A minibinder for a Termititenax helix-turn-helix protein

An arginine on one of the target's helices is the most distinctive residue of this site, offering both a positive charge and a long stalk for side chains to lie against. The target is a helix-turn-helix domain-containing protein from Termititenax, and the sequence may cover only one domain. All structures and binding changes described here are computational predictions, not observations.

Target: MSDSQELQELCAILAKCCPKLSGEFLRAILTPNELRELCQRWRIIKMLAAGKAQREIAQTLKTSLCKITRGSRELQKKNSPLLQALQIRKQLRSQ

Starting binder: SEEERDEAIIKEFAKALEGAEKEVRKESPEKSEEERKEYIVTDVKILFKDFVTEEPLSGEAREELAKIAVEFIERVLQ

Folding the sequences together gives this model.
């Protein structure tokens, strides 16, 4: 089974999970380092969306410029899934 | 001094370009070399824009960053 097929299955399962179960699932399947990296990548995306400079982000999060640049590239893609995720976040925070 | 700050920023920029290339090549084993080059060039442009927008650089330092970015892109595209 390809990685794309595995990811599709994981996403279908997570779509049926409440936030609590989703968090427990991720903590169970990821190592602590993998989970930390996942959360850091999300923090990077939020700070980029807030207009923070890459050097400021690197200093604040104690991470490398290359990880921040990767986030910026993914945000700039046409129909960026990260940009769509930020719109969902905005809607959730307004509720 | 201003010159010392400019030199440090130029060195940081050059290091950031090397880091970006290394990360793209490490994380994208499934992509063609052409796709990897496209990503690297995109990251160089993003880094250049960030450094020149957010740093209080002299005109000379700004031109040096542009030279470094162009030379890096040319090497990558060879």
């Amino acid at each position: 089974m390809s990685d794309s097929q595995e990811l599709q299955e994981l996403c279908a399962i997570l779509a049926k999970c409440c936030p609590k179960l989703s968090g427990e699932f991720l903590r169970a399947i990821l190592t602590p380092n993998e989970l930390r990296e996942l959360c850091q990548r999300w923090r990077i995306i939020k700070m980029l969306a807030a207009g923070k400079a890459q050097r400021e982000i690197a200093q604040t999060l104690k991470t490398s410029l290359c990880k921040i640049t990767r986030g910026s590239r993914e945000l700039q893609k046409k129909n960026s899934p990260l940009l769509q995720a930020l719109q969902i976040r905005k809607q959730l925070r307004s509720q | 001094s201003e010159e010392e700050r400019d030199e440090a920023i130029i060195k940081e920029f050059a290091k950031a370009l090397e880091g970006a290339e290394k990360e793209v090549r490490k994380e994208s084993p499934e992509k063609s070399e052409e796709e990897r080059k496209e990503y690297i060039v995109t990251d160089v442009k993003i880094l250049f824009k960030d450094f020149v927008t957010e740093e209080p650089l002299s005109g000379e330092a700004r031109e040096e960053l542009a030279k470094i970015a162009v030379e890096f892109i040319e090497r990558v595209l060879q």

That arginine is the target's Arg73. The 78-residue binder meets it with helix 2, which also runs past the target's Thr69, Gln54 and Ala53. Binder helix 1 touches the target's Arg55, Cys66 and Arg70. Each variant mutates the current lead, the best design so far, which is initially the starting binder.

1. Y39S shortens binder Tyr39 in helix 2, which packs on target Arg73 and hydrogen-bonds to Lys77. The mutation appears, in the prediction, to impair binding. The variant has no reliable pose, but serine is probably too short to reach the lysine.

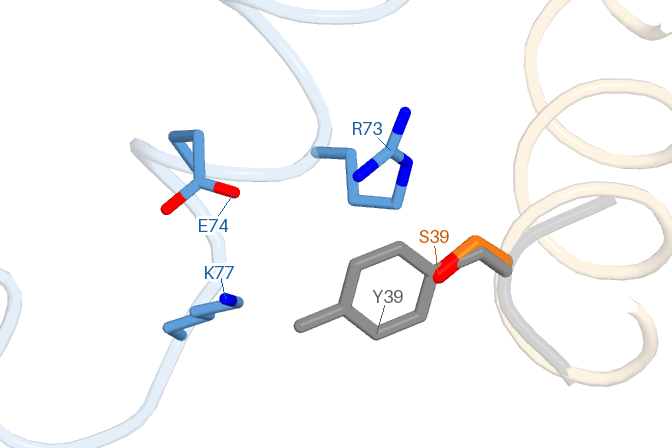
Y39S near target Arg73, Glu74 and Lys77, with the old side chain gray, the new one orange and target residues blue. In every panel, a dashed line is a polar contact in that particular model; only those that persist from model to model count as bonds in the text.

2. E12S and I46T change both helices. Binder Glu12 packs and forms a salt bridge with target Arg55, while Ile46 lies against target Thr69, Ser72, Arg73 and Gln76. If both were made, predicted binding would probably be severely compromised. No dependable pose emerges, and either the lost charge or the reduced hydrophobic surface could be responsible.

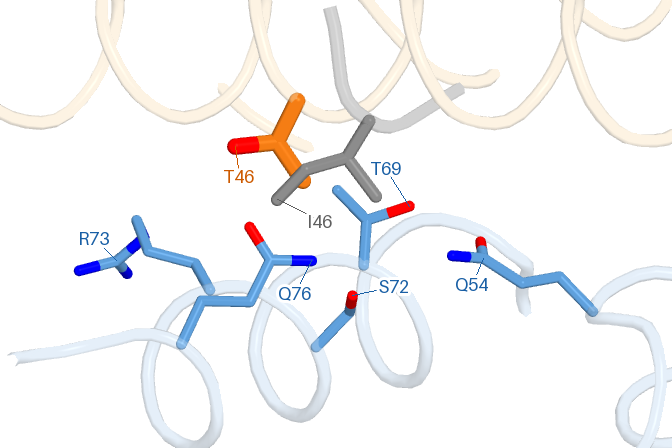
I46T among target Gln54, Thr69, Ser72, Arg73 and Gln76.

3. G19D replaces a helix 1 glycine that grazes target Cys66, and E54V replaces a helix 2 glutamate resting on target Ala53. Seemingly, this variant's predicted affinity is higher, and it becomes the current lead. Both new residues keep the old contacts, while binder Glu27 loses its salt bridge to target Arg73. The contacts do not explain the gain, and neither mutation can be credited alone.

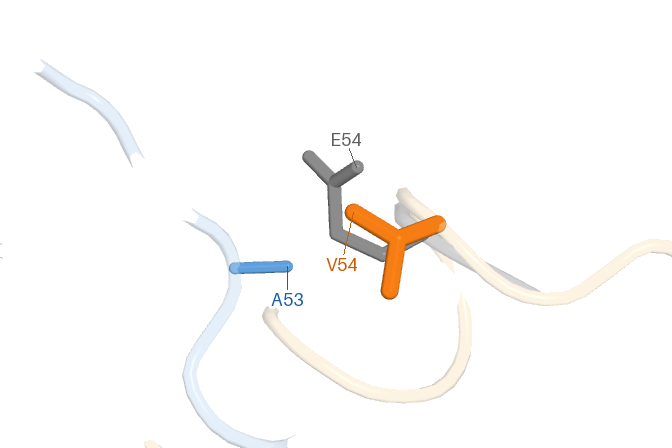
E54V beside target Ala53.

4. Y39S is paired with T42V, at a helix 2 threonine that, like Tyr39, packs on target Arg73. Swapped into the current lead, the pair impairs predicted binding. Both new side chains still touch the arginine, but the hydrogen bond to target Lys77 is gone, which may account for the decline.

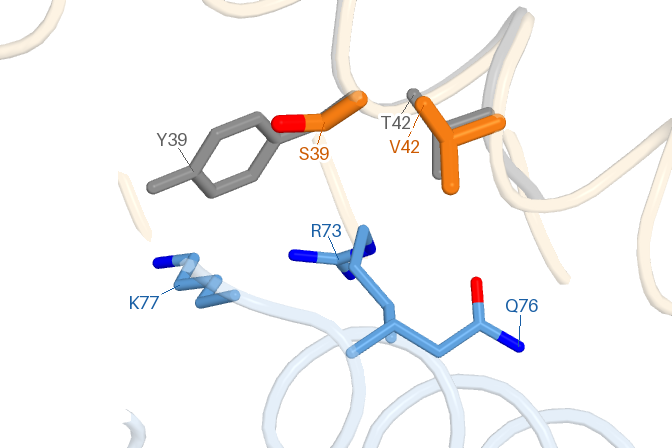
Y39S and T42V with target Arg73, Gln76 and Lys77.

5. Y39H alters the tyrosine contacting target Arg73 and Lys77, and E55H alters a binder loop glutamate that packs and pairs with target Arg55. Together they sharply compromise predicted affinity. The binder cannot be placed with confidence. Histidine cannot supply the negative charge that suits Arg55, though either mutation may contribute.

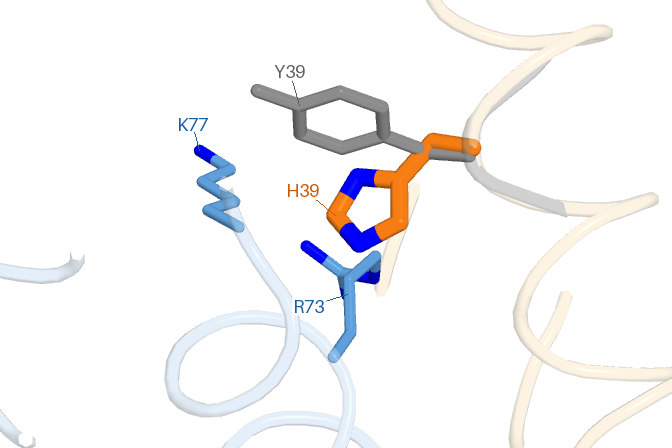
Y39H, laid onto the earlier design's pose, with target Arg73 and Lys77.

6. D43E lengthens binder Asp43 in helix 2, which packs on target Thr69 and Arg73 and forms a salt bridge with the latter. It appears to impair modelled binding greatly, leaving no reliable pose. Because the charge is unchanged, the position probably depends on aspartate's short reach.

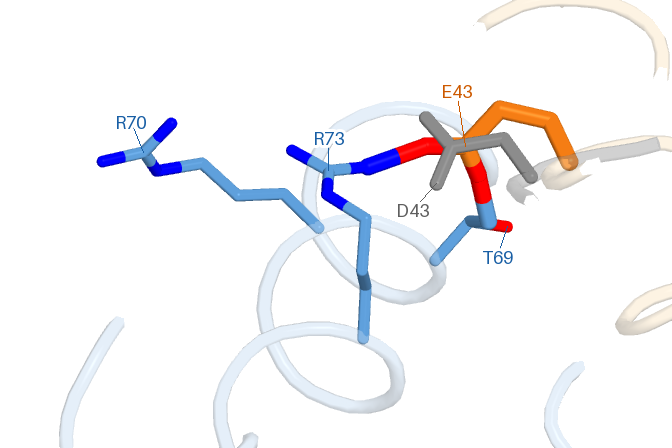
D43E with target Thr69, Arg70 and Arg73.

7. Y39S is now made alone in the lead carrying Asp19 and Val54, where Tyr39 still contacts target Arg73 and Lys77. With this change, binding would be expected to weaken. Ser39 packs on the arginine but misses the lysine, suggesting that the tyrosine's reach is useful and that Y39S could explain variant 4 without T42V.

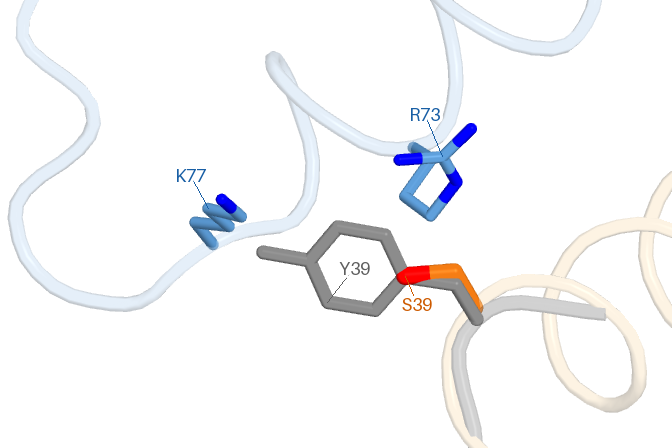
Y39S with target Arg73 and Lys77.

8. V24E changes a helix 1 valine that only brushes target Arg73, and Y39Q replaces the tyrosine spanning Arg73 and Lys77. The variant's computed affinity seems lower than the current lead's. Glu24 gains a salt bridge and Gln39 a hydrogen bond, both to Arg73. These apparently fail to make up for the tyrosine's packing and its bond to Lys77.

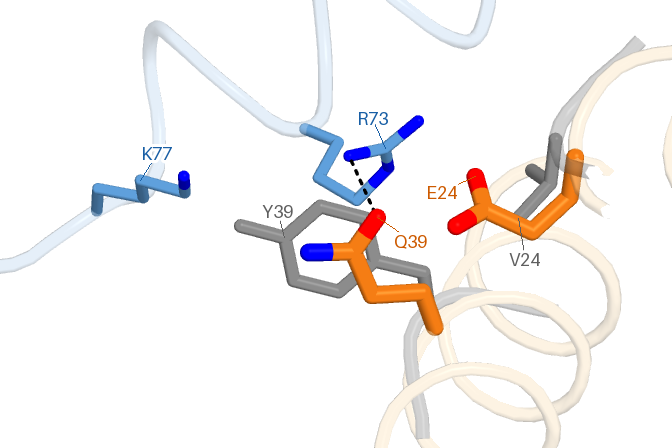
V24E and Y39Q with target Arg73 and Lys77.

9. D43Y and I46Q replace the aspartate paired with target Arg73 and the isoleucine packed beside it, both of which also touch target Thr69. Introduced into the current lead, they severely impair predicted binding. The pose is uncertain, but a bulky ring in place of the charge and an amide in place of hydrocarbon could each disrupt this patch.

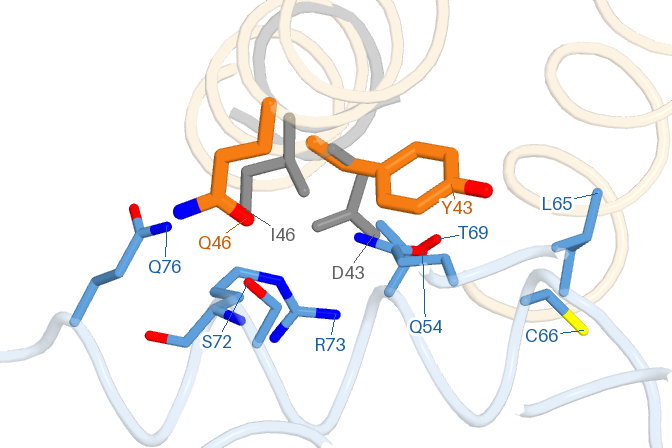
D43Y and I46Q, laid onto the earlier design's pose, near target Thr69, Ser72, Arg73 and Gln76.

10. L47V shortens binder Leu47 in helix 2, which packs on target Thr69. The mutation strongly compromises predicted affinity, and no trustworthy pose results. Valine is also hydrophobic, so its shorter reach or its poorer fit in a helix is the likelier cause.

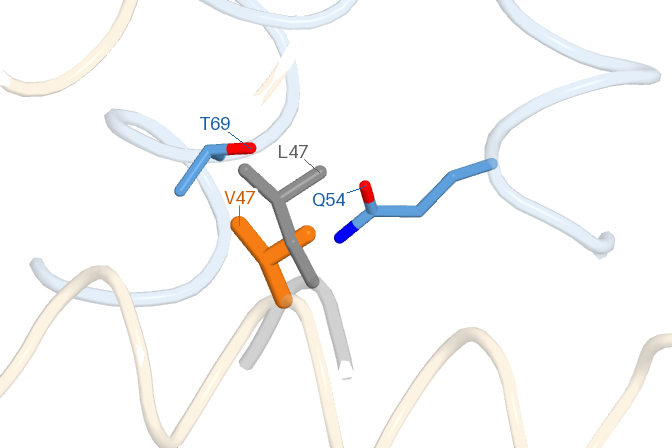
L47V with target Gln54 and Thr69.

11. D43T puts a small, neutral residue in place of the aspartate contacting target Thr69 and Arg73. In the model it appears to impair binding heavily, with no settled pose. Taken with D43E, this suggests that the position needs both a short side chain and a negative charge.

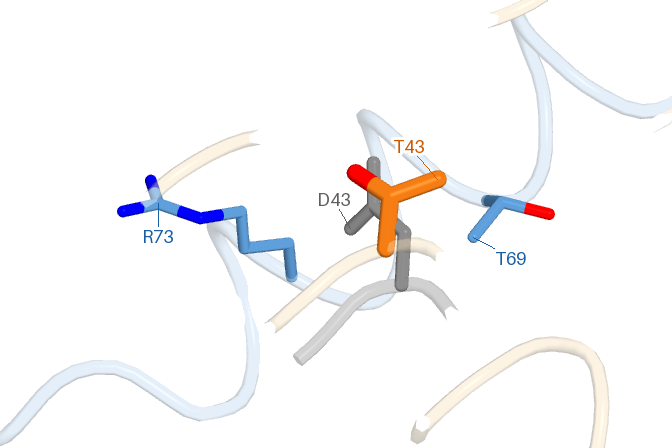
D43T with target Thr69 and Arg73.

12. E23L replaces binder Glu23 in helix 1, which packs on target Cys66. If it were made, predicted binding would probably be about the same, so the lead is retained. Leu23 touches target Cys66, Lys67 and Arg70. Elsewhere, binder Glu12 gains packing on target Leu65, Asp19 packs on Cys66, and Glu27 pairs with target Arg41. These added contacts bring no evident benefit.

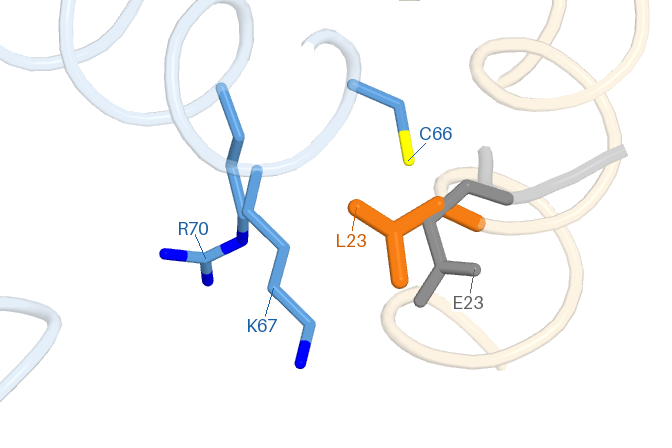
E23L with target Cys66, Lys67 and Arg70.

13. I9W enlarges a helix 1 isoleucine that grazes target Arg55, and D43L replaces the aspartate paired with target Arg73. Predicted affinity is seemingly far lower than the current lead's, and the pose is unreliable. Losing Asp43 could suffice, given the earlier variants there, so the tryptophan's effect is unknown.

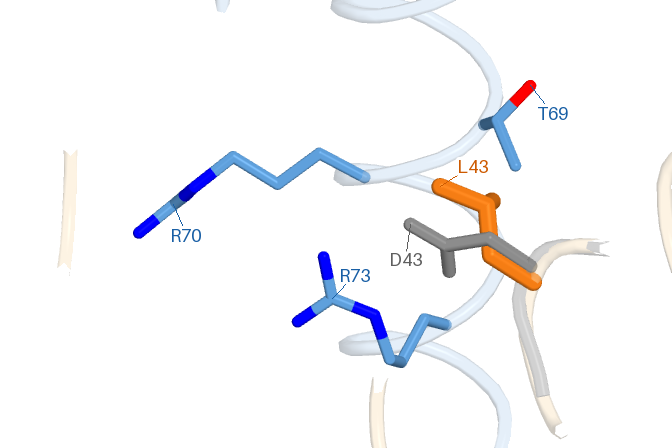
D43L, laid onto the earlier design's pose, with target Thr69, Arg70 and Arg73.

14. Y39S, at the tyrosine contacting target Arg73 and Lys77, is combined with V54H, at the valine resting on target Ala53. Swapped in together, they greatly boost predicted binding, and this variant becomes the current lead. Ser39 packs on Arg73 and His54 on Ala53. Binder Glu12 and Ala16 now pack on target Leu65, and Asp19 on target Cys66. Variant 7 differs only in having Val54, so the gain points to the histidine. It may seat the binder better, although similar helix 1 contacts bring no gain in variant 12.

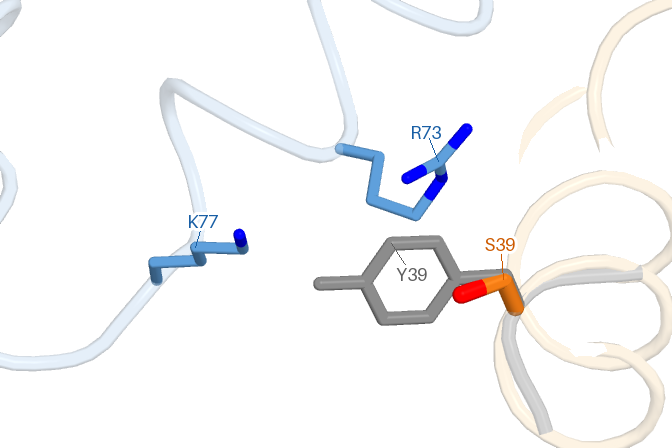
Y39S beside target Arg73 and Lys77.

15. S39Y restores tyrosine where serine touches target Arg73, and H54K replaces the histidine on target Ala53. The pair leaves predicted affinity essentially unchanged and is not carried forward. Tyr39 regains its hydrogen bond to target Lys77, while Lys54 packs on Ala53 and hydrogen-bonds to the backbone of target Gly51. The mutations may be individually neutral or may offset each other.

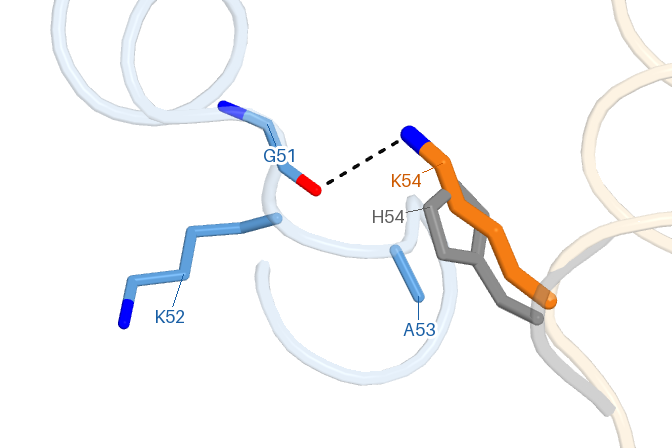
H54K with target Gly51, Lys52 and Ala53.

16. E55D shortens the binder loop glutamate that packs and forms a salt bridge with target Arg55. It appears to impair predicted binding severely. Asp55 keeps the salt bridge but not the packing, and binder Glu12, Ala16 and Asp19 lose their packing on target Leu65 and Cys66. The shorter acid probably has to shift the binder to reach the arginine.

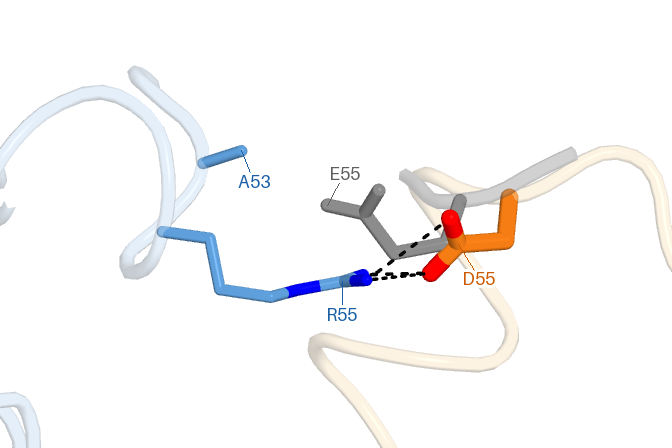
E55D with target Ala53 and Arg55.

17. L47N and F51Y add polar groups to helix 2. Binder Leu47 now only brushes target Gln54 and Thr69, and Phe51 packs on target Arg55 and Leu65. If both were made, computed binding would probably be much weaker. Asn47 hydrogen-bonds to Gln54 and Thr69, Tyr51 packs only on Arg55, and binder Asp19 loses its packing on target Cys66. Burying polar groups may cost more than the new bonds return, though the two mutations cannot be separated.

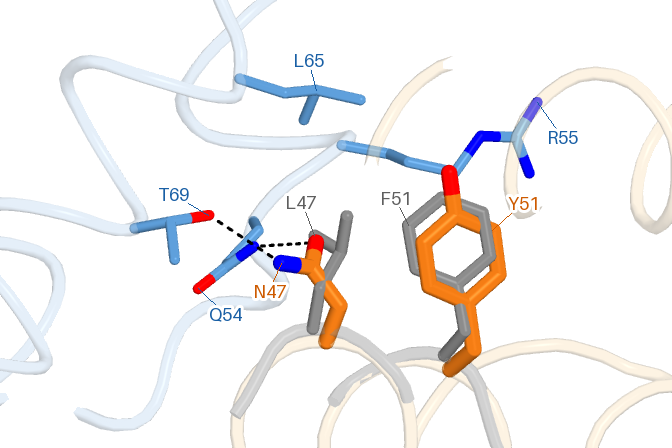
L47N and F51Y with target Gln54, Arg55, Leu65 and Thr69.

18. F51M substitutes a flexible chain for the ring lying against target Arg55 and Leu65. The variant's predicted affinity is seemingly higher, making it the current lead. Met51 keeps only the Arg55 contact, and binder Glu12 stops packing on Arg55 and Leu65. However, binder Ile9 now packs on target Arg55 and Leu47 on target Gln54. The slimmer hydrophobic residue may let these neighbors settle closer.

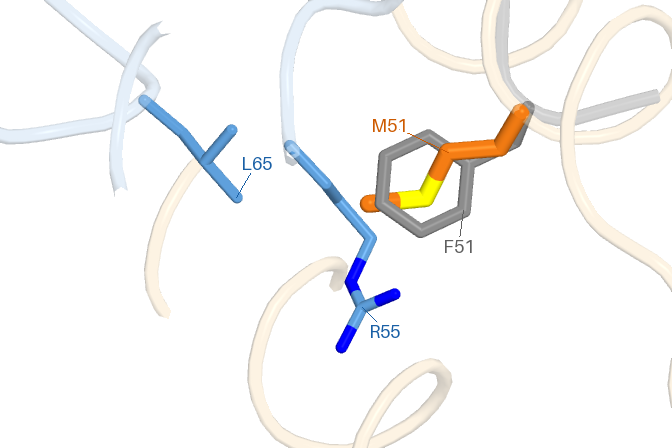
F51M with target Arg55 and Leu65.

19. E12D and E23D shorten two helix 1 glutamates, the first paired with target Arg55 and the second now only grazing target Cys66. Swapped into the current lead, they do not appreciably alter predicted binding and are not kept. Both aspartates preserve those contacts, which suggests that length matters little at these positions.

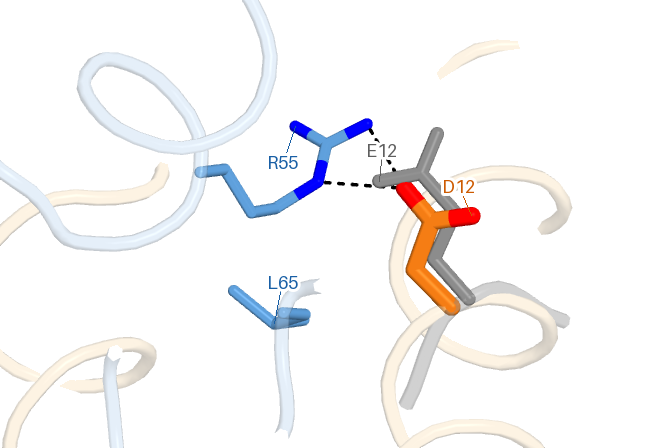
E12D with target Arg55 and Leu65.

The best design overall is variant 18, which carries G19D, Y39S, F51M and E54H relative to the start. Its predicted binding is far better than the starting binder's, and its interface is modelled with confidence.

Final binder: SEEERDEAIIKEFAKALEDAEKEVRKESPEKSEEERKESIVTDVKILFKDMVTHEPLSGEAREELAKIAVEFIERVLQ

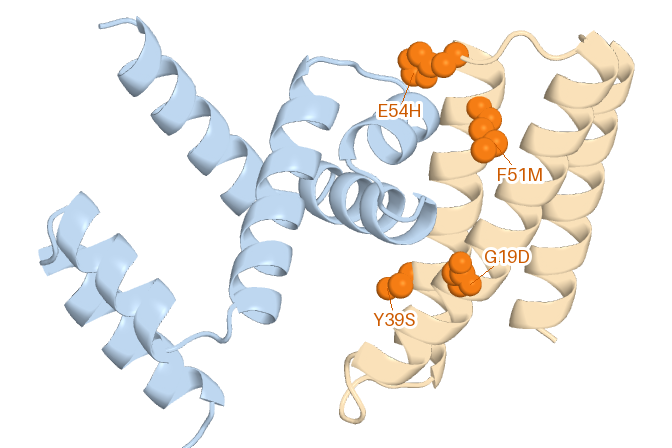
The final complex, with the target pale blue, the binder pale orange and side chains that differ from the start as orange spheres.

The predictions favor a binder that meets the target's arginines with acids of the appropriate length: aspartate at binder position 43 for target Arg73, and glutamate at binder position 55 for target Arg55. Binder Glu12 also pairs with Arg55 but seems to tolerate shortening, and Glu27 pairs with target Arg70.

Along helix 2, they favor hydrophobic side chains: leucine at 47, flexible methionine at 51, and probably isoleucine at 46, which is changed only alongside other mutations. Binder Asp50 hydrogen-bonds to the backbone of target Gln54 but is never varied. At binder position 54, histidine is favored over valine against target Ala53, and lysine may also serve. Tyrosine at 39 outperforms serine in the direct comparisons, although serine is accommodated alongside His54.

The changes to avoid are replacing Asp43, shortening Glu55 or Leu47, and probably adding polar groups at 46, 47 or 51. Extra hydrogen bonds or contacts do not by themselves improve predicted binding.